# Designing a minibinder against a stress-response A/B barrel protein

The target is a stress-response A/B barrel domain-containing protein from Actinomycetes.

Target sequence: MIYHGNRFTFRPGVPREQLDQALESLRNQGRAIPSVRSFVVGRDHGGEFEWGATFVIDDLDGYWEYLVHPSHLHTDRVGLPLVDRFESFDITDDPDPEFGAKVAALHRRRFESDPELTALITGLGSYTGSGAPAPRQG

Starting minibinder: MRERLRAFFASLVREAPGLDREARRRVEAARRDELVGILKDAKASGEGLDVDVFFEELQRARAVLDEDERRRRQ

Folding the sequences together gives this model.
């Protein structure tokens, strides 16, 4: 079982309607993607981010279905340009010590397949966490 | 691809010296078609689109922009 999610903060001055559309597109992912068991989209509390989303997915095969689903790409196209700070996380009861590397590899594979998506990342002020390309830290 | 990416990011820094991070992100977004062309050419090459090289060069460019902004505030 994988609890995949994101925490993010929008750029200053984003119009309310665009913000609401981006948040609703995240909810549409939860409704449309077959491998998503349940989801939450809302305010993030207690930390440095304003908003978050969490999607419950069974395994890495379902994770890949999620990553490449058209509704996920739609959220990236309409939402990422509005976001300043973005963090992804993956919490799992899978005991595989290579789980984090496998998740990172799925995200890398997705970016390598999609130059337009990869270019969108340049607009983020920061991109950290489980889905971000890791700095080569030896 | 690395040489083309480095040249692209250097041109963004020179084009908008002294802009804060938000303004620079808008300039980057406006030039996204040029960047997409670079990445598409890399994907079509025999070696493919190397995401690690892309993010290394992006991080390098961000570090230059952040240092310029920090100097302006001092």
């Amino acid at each position: 079982m994988i609890y995949h999610g994101n925490r993010f903060t929008f750029r200053p001055g984003v119009p309310r309607e665009q913000l609401d559309q981006a948040l609703e597109s995240l909810r549409n992912q939860g409704r449309a993607i077959p491998s998503v068991r349940s989801f939450v989209v809302g305010r993030d509390h207690g930390g440095e981010f304003e908003w978050g989303a969490t999607f419950v997915i069974d395994d890495l095969d379902g994770y890949w279905e999620y990553l490449v689903h058209p509704s996920h790409l739609h959220t990236d196209r309409v939402g990422l340009p509005l976001v300043d700070r973005f963090e992804s996380f993956d919490i799992t009861d899978d005991p595989d010590p290579e789980f984090g590397a496998k998740v990172a590899a799925l995200h890398r594979r997705r970016f390598e397949s999609d130059p337009e998506l990869t270019a969108l990342i340049t607009g983020l002020g920061s991109y950290t966490g489980s889905g971000a390309p890791a700095p080569r830290q030896g | 691809m690395r040489e083309r990416l480095r040249a692209f990011f250097a041109s963004l820094v020179r084009e908008a010296p002294g802009l804060d991070r938000e303004a620079r992100r808008r300039v980057e977004a406006a030039r996204r078609d040029e960047l997409v062309g670079i990445l598409k050419d890399a994907k079509a090459s025999g070696e493919g689109l190397d995401v690690d090289v892309f993010f290394e060069e992006l991080q390098r460019a961000r570090a230059v922009l952040d240092e310029d902004e920090r100097r302006r505030r001092q």

Every structure and outcome here is a computed prediction, and none has been measured in the lab.

## Round 1: glutamate 22 to lysine, leucine 49 to glutamate, phenylalanine 54 to methionine

Together, these substitutions make predicted affinity much lower. The binder's Leu49, in the loop between helices 2 and 3, rests against the target's Glu112 and Pro115. Glutamate loses that hold, perhaps repelled by Glu112. Lys22 gives up a faint contact, while Met54 keeps the target's Thr118 and Thr122 and adds Ile121. The loop is a likely culprit, though it is not tested alone.

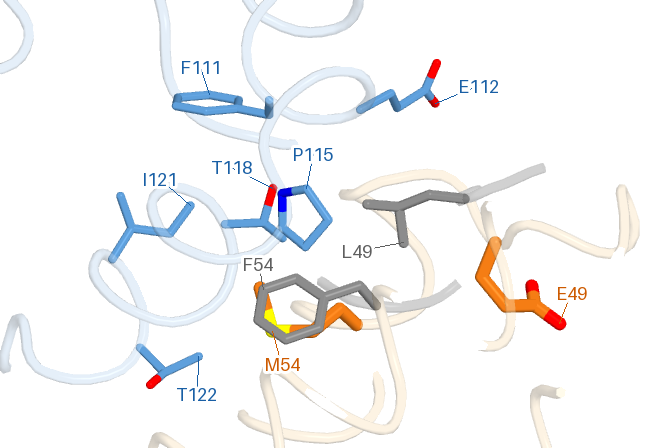
Phenylalanine 54 to methionine and leucine 49 to glutamate near the target's Glu112, Pro115 and Thr118, with old side chains gray, new ones orange and target residues blue. Throughout, dashed lines are the polar contacts of just the one model drawn; the text counts only contacts that most of the models share.

## Round 2: lysine 40 to proline

Proline is expected to hurt badly, leaving no reliable bound structure. The binder's Lys40, in helix 2, lies against the target's Pro115 and forms a salt bridge with Glu116. Proline removes the charge and tends to kink helices, and either could matter.

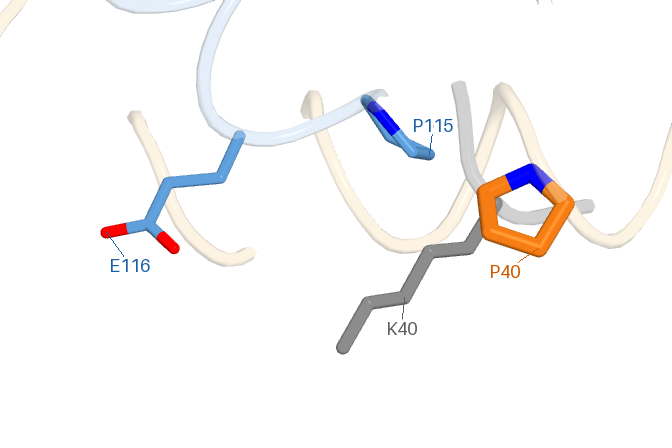
Lysine 40 to proline, with the target's Pro115 and Glu116.

## Round 3: glutamate 28 to aspartate, leucine 35 to glutamine, valine 36 to phenylalanine

Predicted affinity falls sharply, and the binder's placement becomes uncertain. Along its helix 2, Glu28 grazes the target's Thr122 and Gly123, Leu35 covers Ala119 and Thr122, and Val36 meets Glu116. A polar amide at 35 or a bulky ring at 36 might spoil this fit.

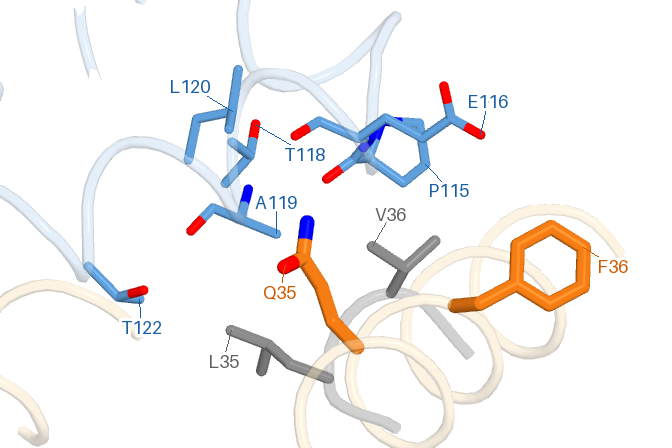
Leucine 35 to glutamine and valine 36 to phenylalanine, overlaid on the earlier pose near the target's Glu116, Ala119 and Thr122.

## Round 4: arginine 32 to isoleucine

This substitution is expected to reduce affinity greatly, with no dependable pose. The binder's Arg32 stretches from helix 2 across the target's Ala119 and Leu120. Isoleucine is hydrophobic like that patch, so arginine's reach or charge may be what counts.

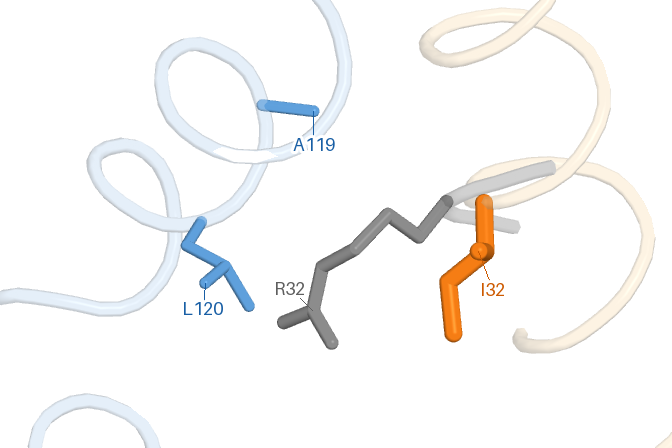
Arginine 32 to isoleucine, overlaid on the earlier pose beside the target's Ala119 and Leu120.

## Round 5: lysine 43 to phenylalanine, phenylalanine 55 to leucine, glutamate 56 to leucine

The modelled interaction gets far weaker, and no trustworthy complex emerges. Beforehand, the binder's Lys43 hydrogen bonds to the target's Ser113 backbone, Phe55 in helix 3 sits against Ile121 and Pro133, and Glu56 pairs with Arg136. Leucine may fill less space at 55, but the effects cannot be separated.

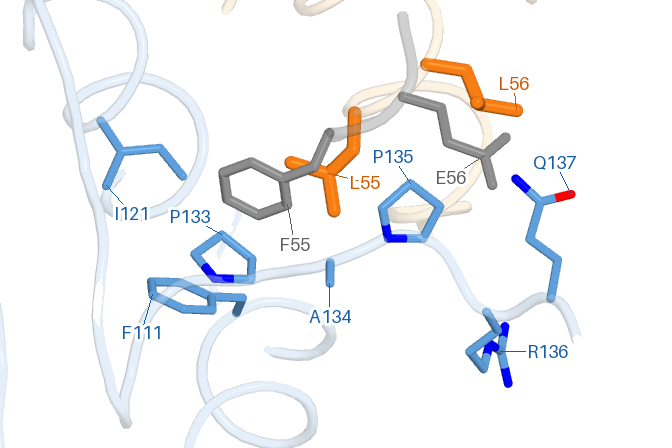
Phenylalanine 55 to leucine and glutamate 56 to leucine, with the target's Ile121, Pro133 and Arg136.

## Round 6: glutamate 28 to phenylalanine, aspartate 50 to serine

Predicted affinity is higher, and both substitutions carry forward. The binder's Phe28 settles against the target's Thr122, which glutamate only grazed. In the loop, Ser50 brushes the target's Glu112, and the binder's Val51 gains a backbone hydrogen bond to that glutamate. Better packing or less negative charge near Glu112 could explain the gain.

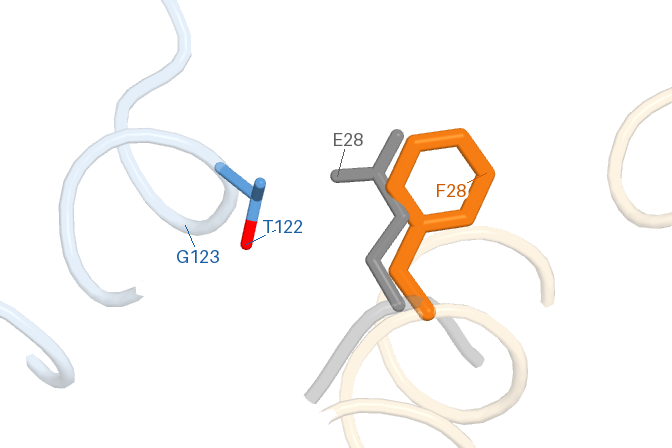
Glutamate 28 to phenylalanine, with the target's Thr122 and Gly123.

## Round 7: valine 36 to isoleucine

Predicted affinity is essentially unchanged, so valine stays. The binder's larger Ile36 reaches the target's Ala119 as well as Glu116, but its neighbor Arg32 loses Ala119 and Leu120. The gain and loss may cancel.

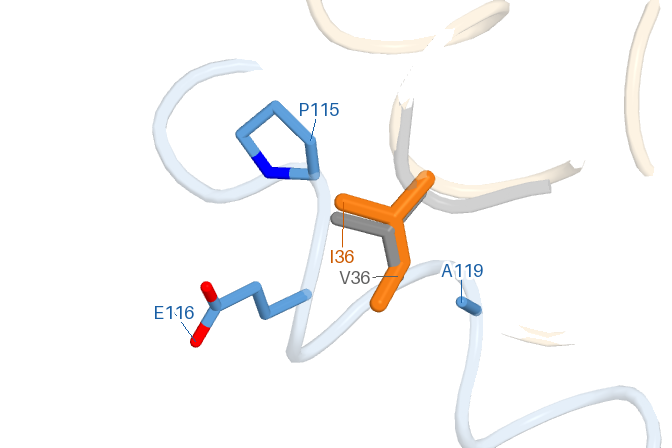
Valine 36 to isoleucine, with the target's Pro115, Glu116 and Ala119.

## Round 8: leucine 49 to tyrosine, phenylalanine 54 to tyrosine, arginine 62 to glutamine

The modelled interaction holds level, and the set is dropped. The binder's Tyr49 adds hydrogen bonds to the target's Thr118 and the backbone of Phe111 and Asp114, while Tyr54 bonds to Thr118 and Thr122. However, Gln62 in helix 3 loses arginine's bonds to the target backbone, and helix 2 loses some hold on Ala119. New hydrogen bonds may gain little when they replace bonds to water.

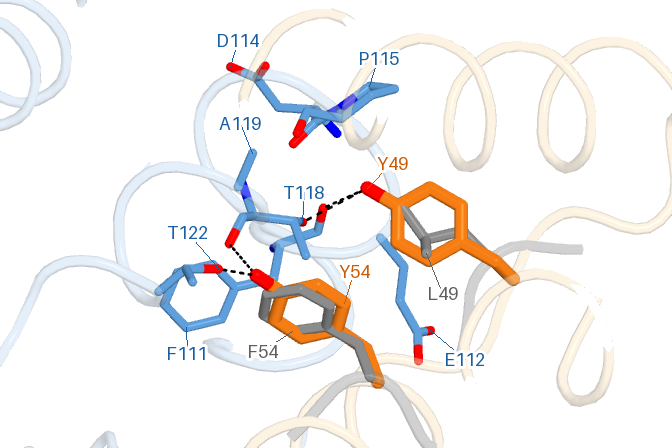
Leucine 49 to tyrosine and phenylalanine 54 to tyrosine, near the target's Phe111, Asp114, Thr118 and Thr122.

## Round 9: arginine 25 to phenylalanine, arginine 62 to glutamine

This pair is expected to make little difference and is not kept. In the binder's helix 2, Phe25 removes a positive charge beside the target's Arg11 but gives up hydrogen bonds to the Pro81 and Gly123 backbone. Gln62 again loses its bonds. Eased repulsion, and a new salt bridge from the binder's Asp52 to Arg136, may compensate.

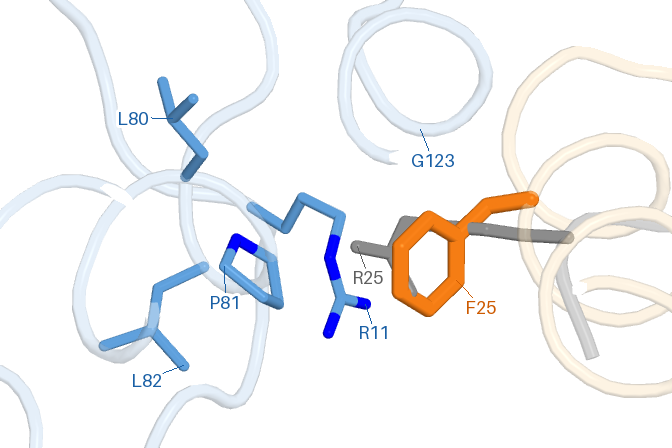
Arginine 25 to phenylalanine, with the target's Arg11, Pro81 and Gly123.

## Round 10: leucine 49 to phenylalanine

Phenylalanine is expected to enhance affinity, giving a new best design so far. The ring keeps leucine's contacts with the target's Glu112 and Pro115 and extends to Thr118. It probably covers this helical surface more fully, with no polar group to bury. Nearby, the binder's Asp52 trades contact with Arg108 for a hydrogen bond to the target's Ala134 backbone.

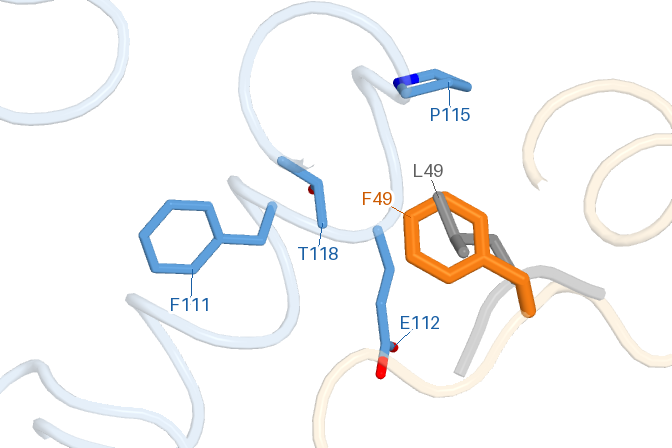
Leucine 49 to phenylalanine, with the target's Glu112, Pro115 and Thr118.

## Round 11: phenylalanine 49 to tryptophan, glutamate 56 to arginine

The modelled interaction gets weaker, so neither stays. The binder's Trp49 retains the target's Glu112 but loses Pro115 and Thr118, suggesting that the larger ring fits poorly. Arg56 also loses glutamate's contact with the target's Pro135 and may share the blame.

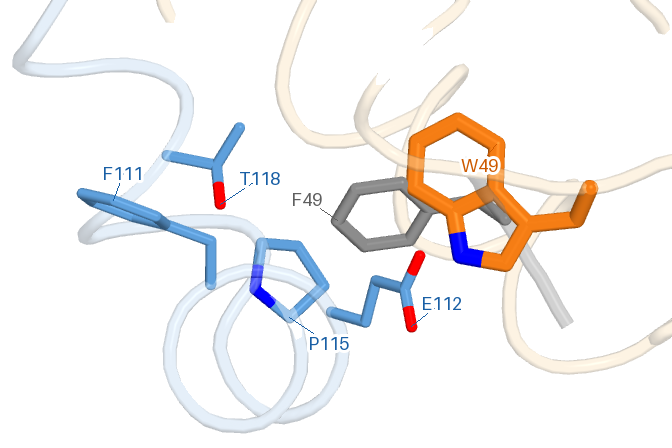
Phenylalanine 49 to tryptophan, with the target's Glu112, Pro115 and Thr118.

## Round 12: phenylalanine 28 to lysine, arginine 62 to asparagine

Predicted affinity hardly moves, and the best design so far stands. The binder's Lys28 still lies against the target's Thr122 and adds a bond to its backbone, so a ring seems optional here. The short Asn62 loses arginine's backbone bonds to the target's Ile121 and Leu124.

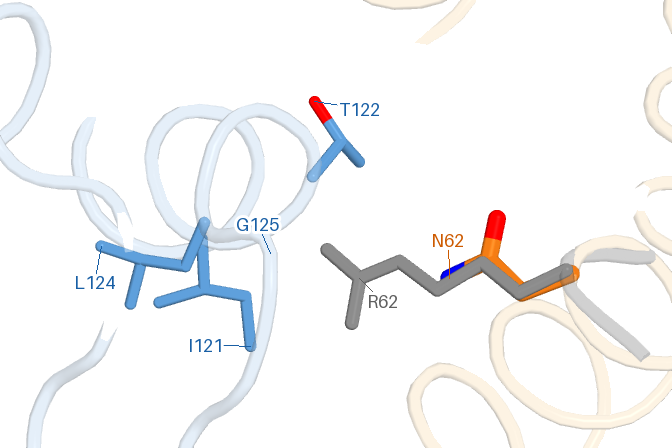
Arginine 62 to asparagine, with the target's Ile121, Thr122 and Leu124.

## Round 13: valine 51 to alanine

Alanine is expected to hurt and is discarded. Early in helix 3, the binder's Val51 nestles among the target's Arg108, Phe111, Glu112 and Pro133. Alanine keeps the backbone hydrogen bond but misses Phe111 and Pro133, probably leaving a hydrophobic pocket underfilled.

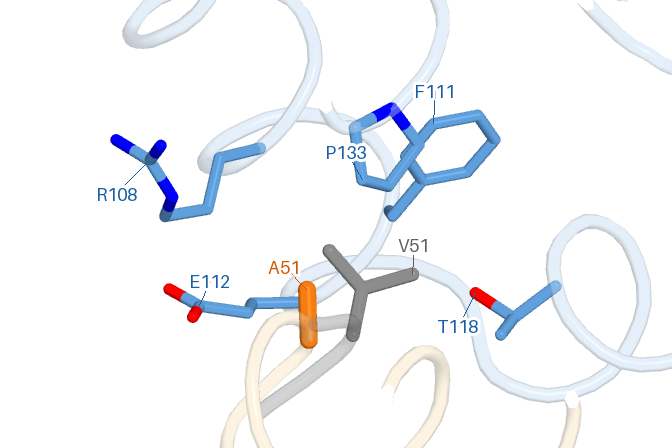
Valine 51 to alanine, with the target's Arg108, Phe111, Glu112 and Pro133.

## Round 14: lysine 43 to valine, glutamate 56 to glutamine, arginine 62 to glutamine

The modelled interaction gets stronger, and all three join the best design so far. The binder's Val43 loses lysine's bond to the target's Ser113, Gln56 still meets Pro135, and Gln62 bonds to the Leu124 backbone but not Ile121. The binder's Phe9, in helix 1, picks up Thr122 as Phe54 releases it. These contacts do not explain the gain.

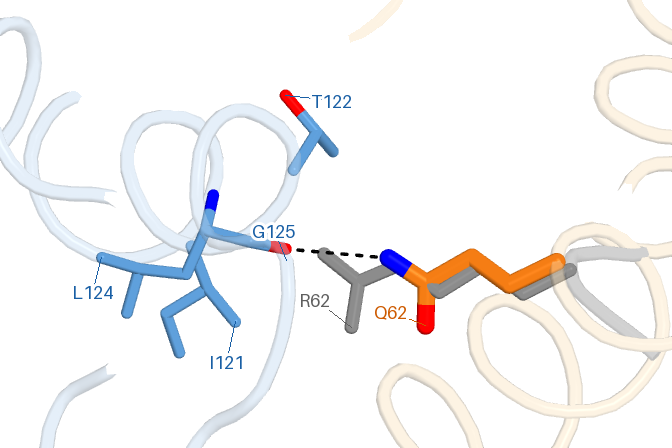
Arginine 62 to glutamine, with the target's Ile121 and Leu124.

## Round 15: phenylalanine 54 to asparagine

Predicted affinity stays about the same, and phenylalanine is retained. The binder's Asn54 exchanges contact with the target's Thr118 and Ile121 for a hydrogen bond to Thr122. The binder's Leu35 and Phe55 also close in on Thr122, perhaps making up for the missing ring.

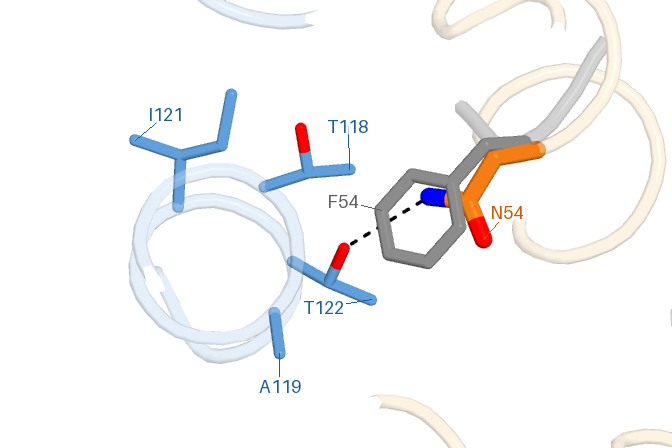
Phenylalanine 54 to asparagine, with the target's Thr118, Ile121 and Thr122.

## Round 16: glutamate 22 to glutamine, leucine 35 to histidine, glutamine 56 to isoleucine

These substitutions are expected to reduce affinity sharply and are dropped. The binder's Gln22 loses a salt bridge to the target's Arg11, and Ile56 loses Pro135. His35 touches Ala119 and Thr122, but puts a polar ring where leucine was. As in round 3, polarity at 35 is a suspect, though never isolated.

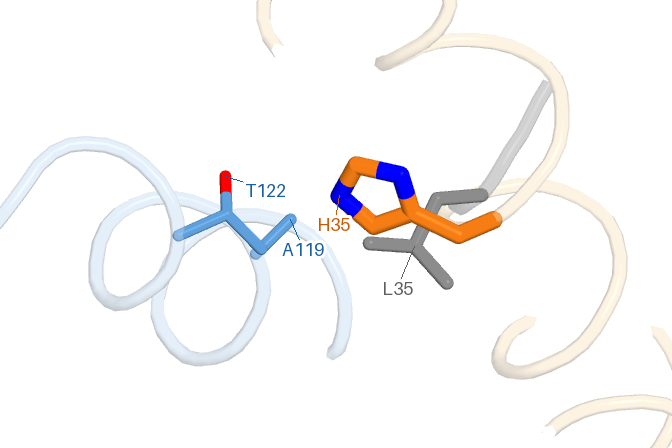
Leucine 35 to histidine, with the target's Ala119 and Thr122.

## Round 17: aspartate 52 to lysine

Reversing this charge leaves predicted affinity much as it was, so aspartate remains. The binder's Asp52, in helix 3, touches the target's Arg108 and bonds to the Ala134 backbone. Lysine meets Pro135 instead, suggesting that those contacts are replaceable.

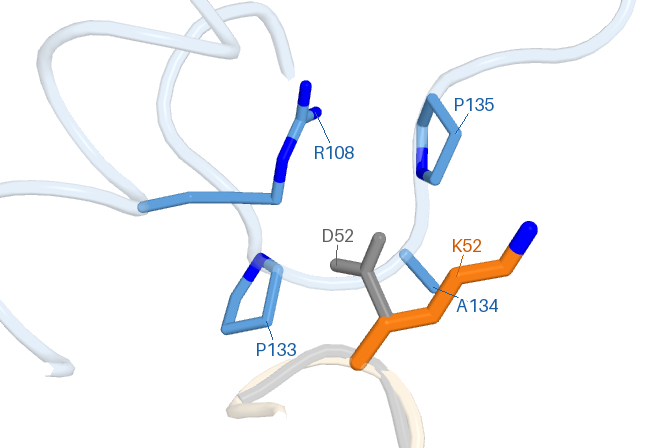
Aspartate 52 to lysine, with the target's Arg108, Ala134 and Pro135.

## Round 18: valine 51 to asparagine

Predicted affinity is far lower, and valine stays. Like alanine, the binder's Asn51 loses the target's Phe111 and Pro133 while keeping the backbone bond to Glu112. Asparagine is near valine's size, so the larger penalty plausibly comes from putting a polar amide in a hydrophobic pocket.

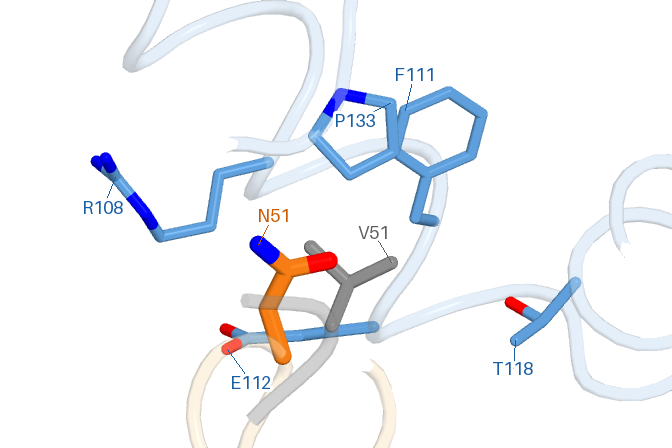
Valine 51 to asparagine, with the target's Arg108, Phe111, Glu112 and Pro133.

## Round 19: leucine 39 to glutamate

Glutamate is expected to hurt severely, and the binder finds no convincing position. Its Leu39, in helix 2, covers the target's Pro115 and Thr118. Burying a charge there, near the target's acidic Glu116, is probably costly.

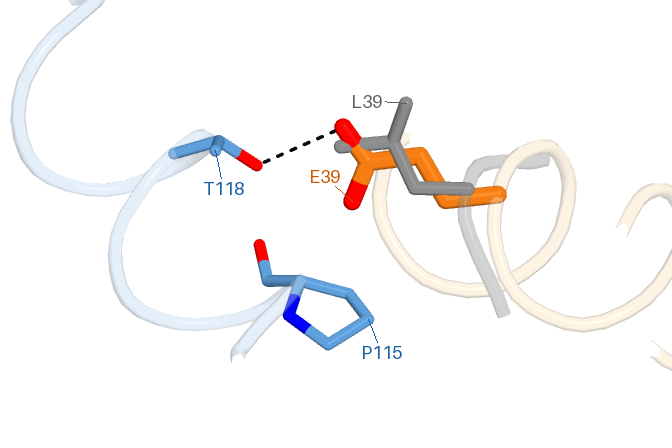
Leucine 39 to glutamate, with the target's Pro115 and Thr118.

## The final design

The best design comes from round 14 and carries Phe28, Val43, Phe49, Ser50, Gln56 and Gln62. Its predicted affinity is much higher than the starting design's, and its interface is modelled with confidence.

Final sequence: MRERLRAFFASLVREAPGLDREARRRVFAARRDELVGILKDAVASGEGFSVDVFFQELQRAQAVLDEDERRRRQ

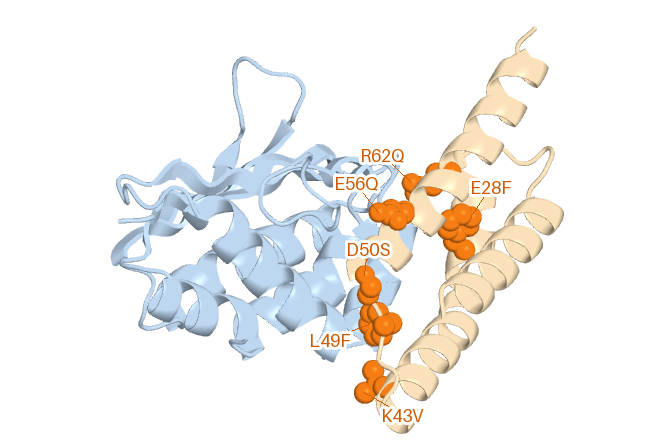
The whole final complex, with the target pale blue, the binder pale orange and side chains that differ from the start as orange spheres.

## What this target wants from a binder

The predictions favor hydrophobic coverage of the target's helical surface from Phe111 to Thr122. The clearest preferences in the binder are valine at 51 against Phe111 and Pro133, leucine at 39 over Pro115 and Thr118, and phenylalanine at 49 beside it. Arg32 and Lys40 also look worth keeping, although each was tested with just one replacement.

Evidence for the binder's Leu35, Phe55 and salt-bridging Glu22 is weaker, since they changed only in groups. Position 28 accepts phenylalanine or lysine against the target's Thr122, and positions 52, 54 and 62 appear tolerant.

The predictions argue against a small or polar side chain at 51, an acid at 39, isoleucine at 32 and proline at 40, and less certainly against glutamate or tryptophan at 49. Extra hydrogen bonds do not reliably raise predicted affinity, so a close nonpolar fit is the better starting point.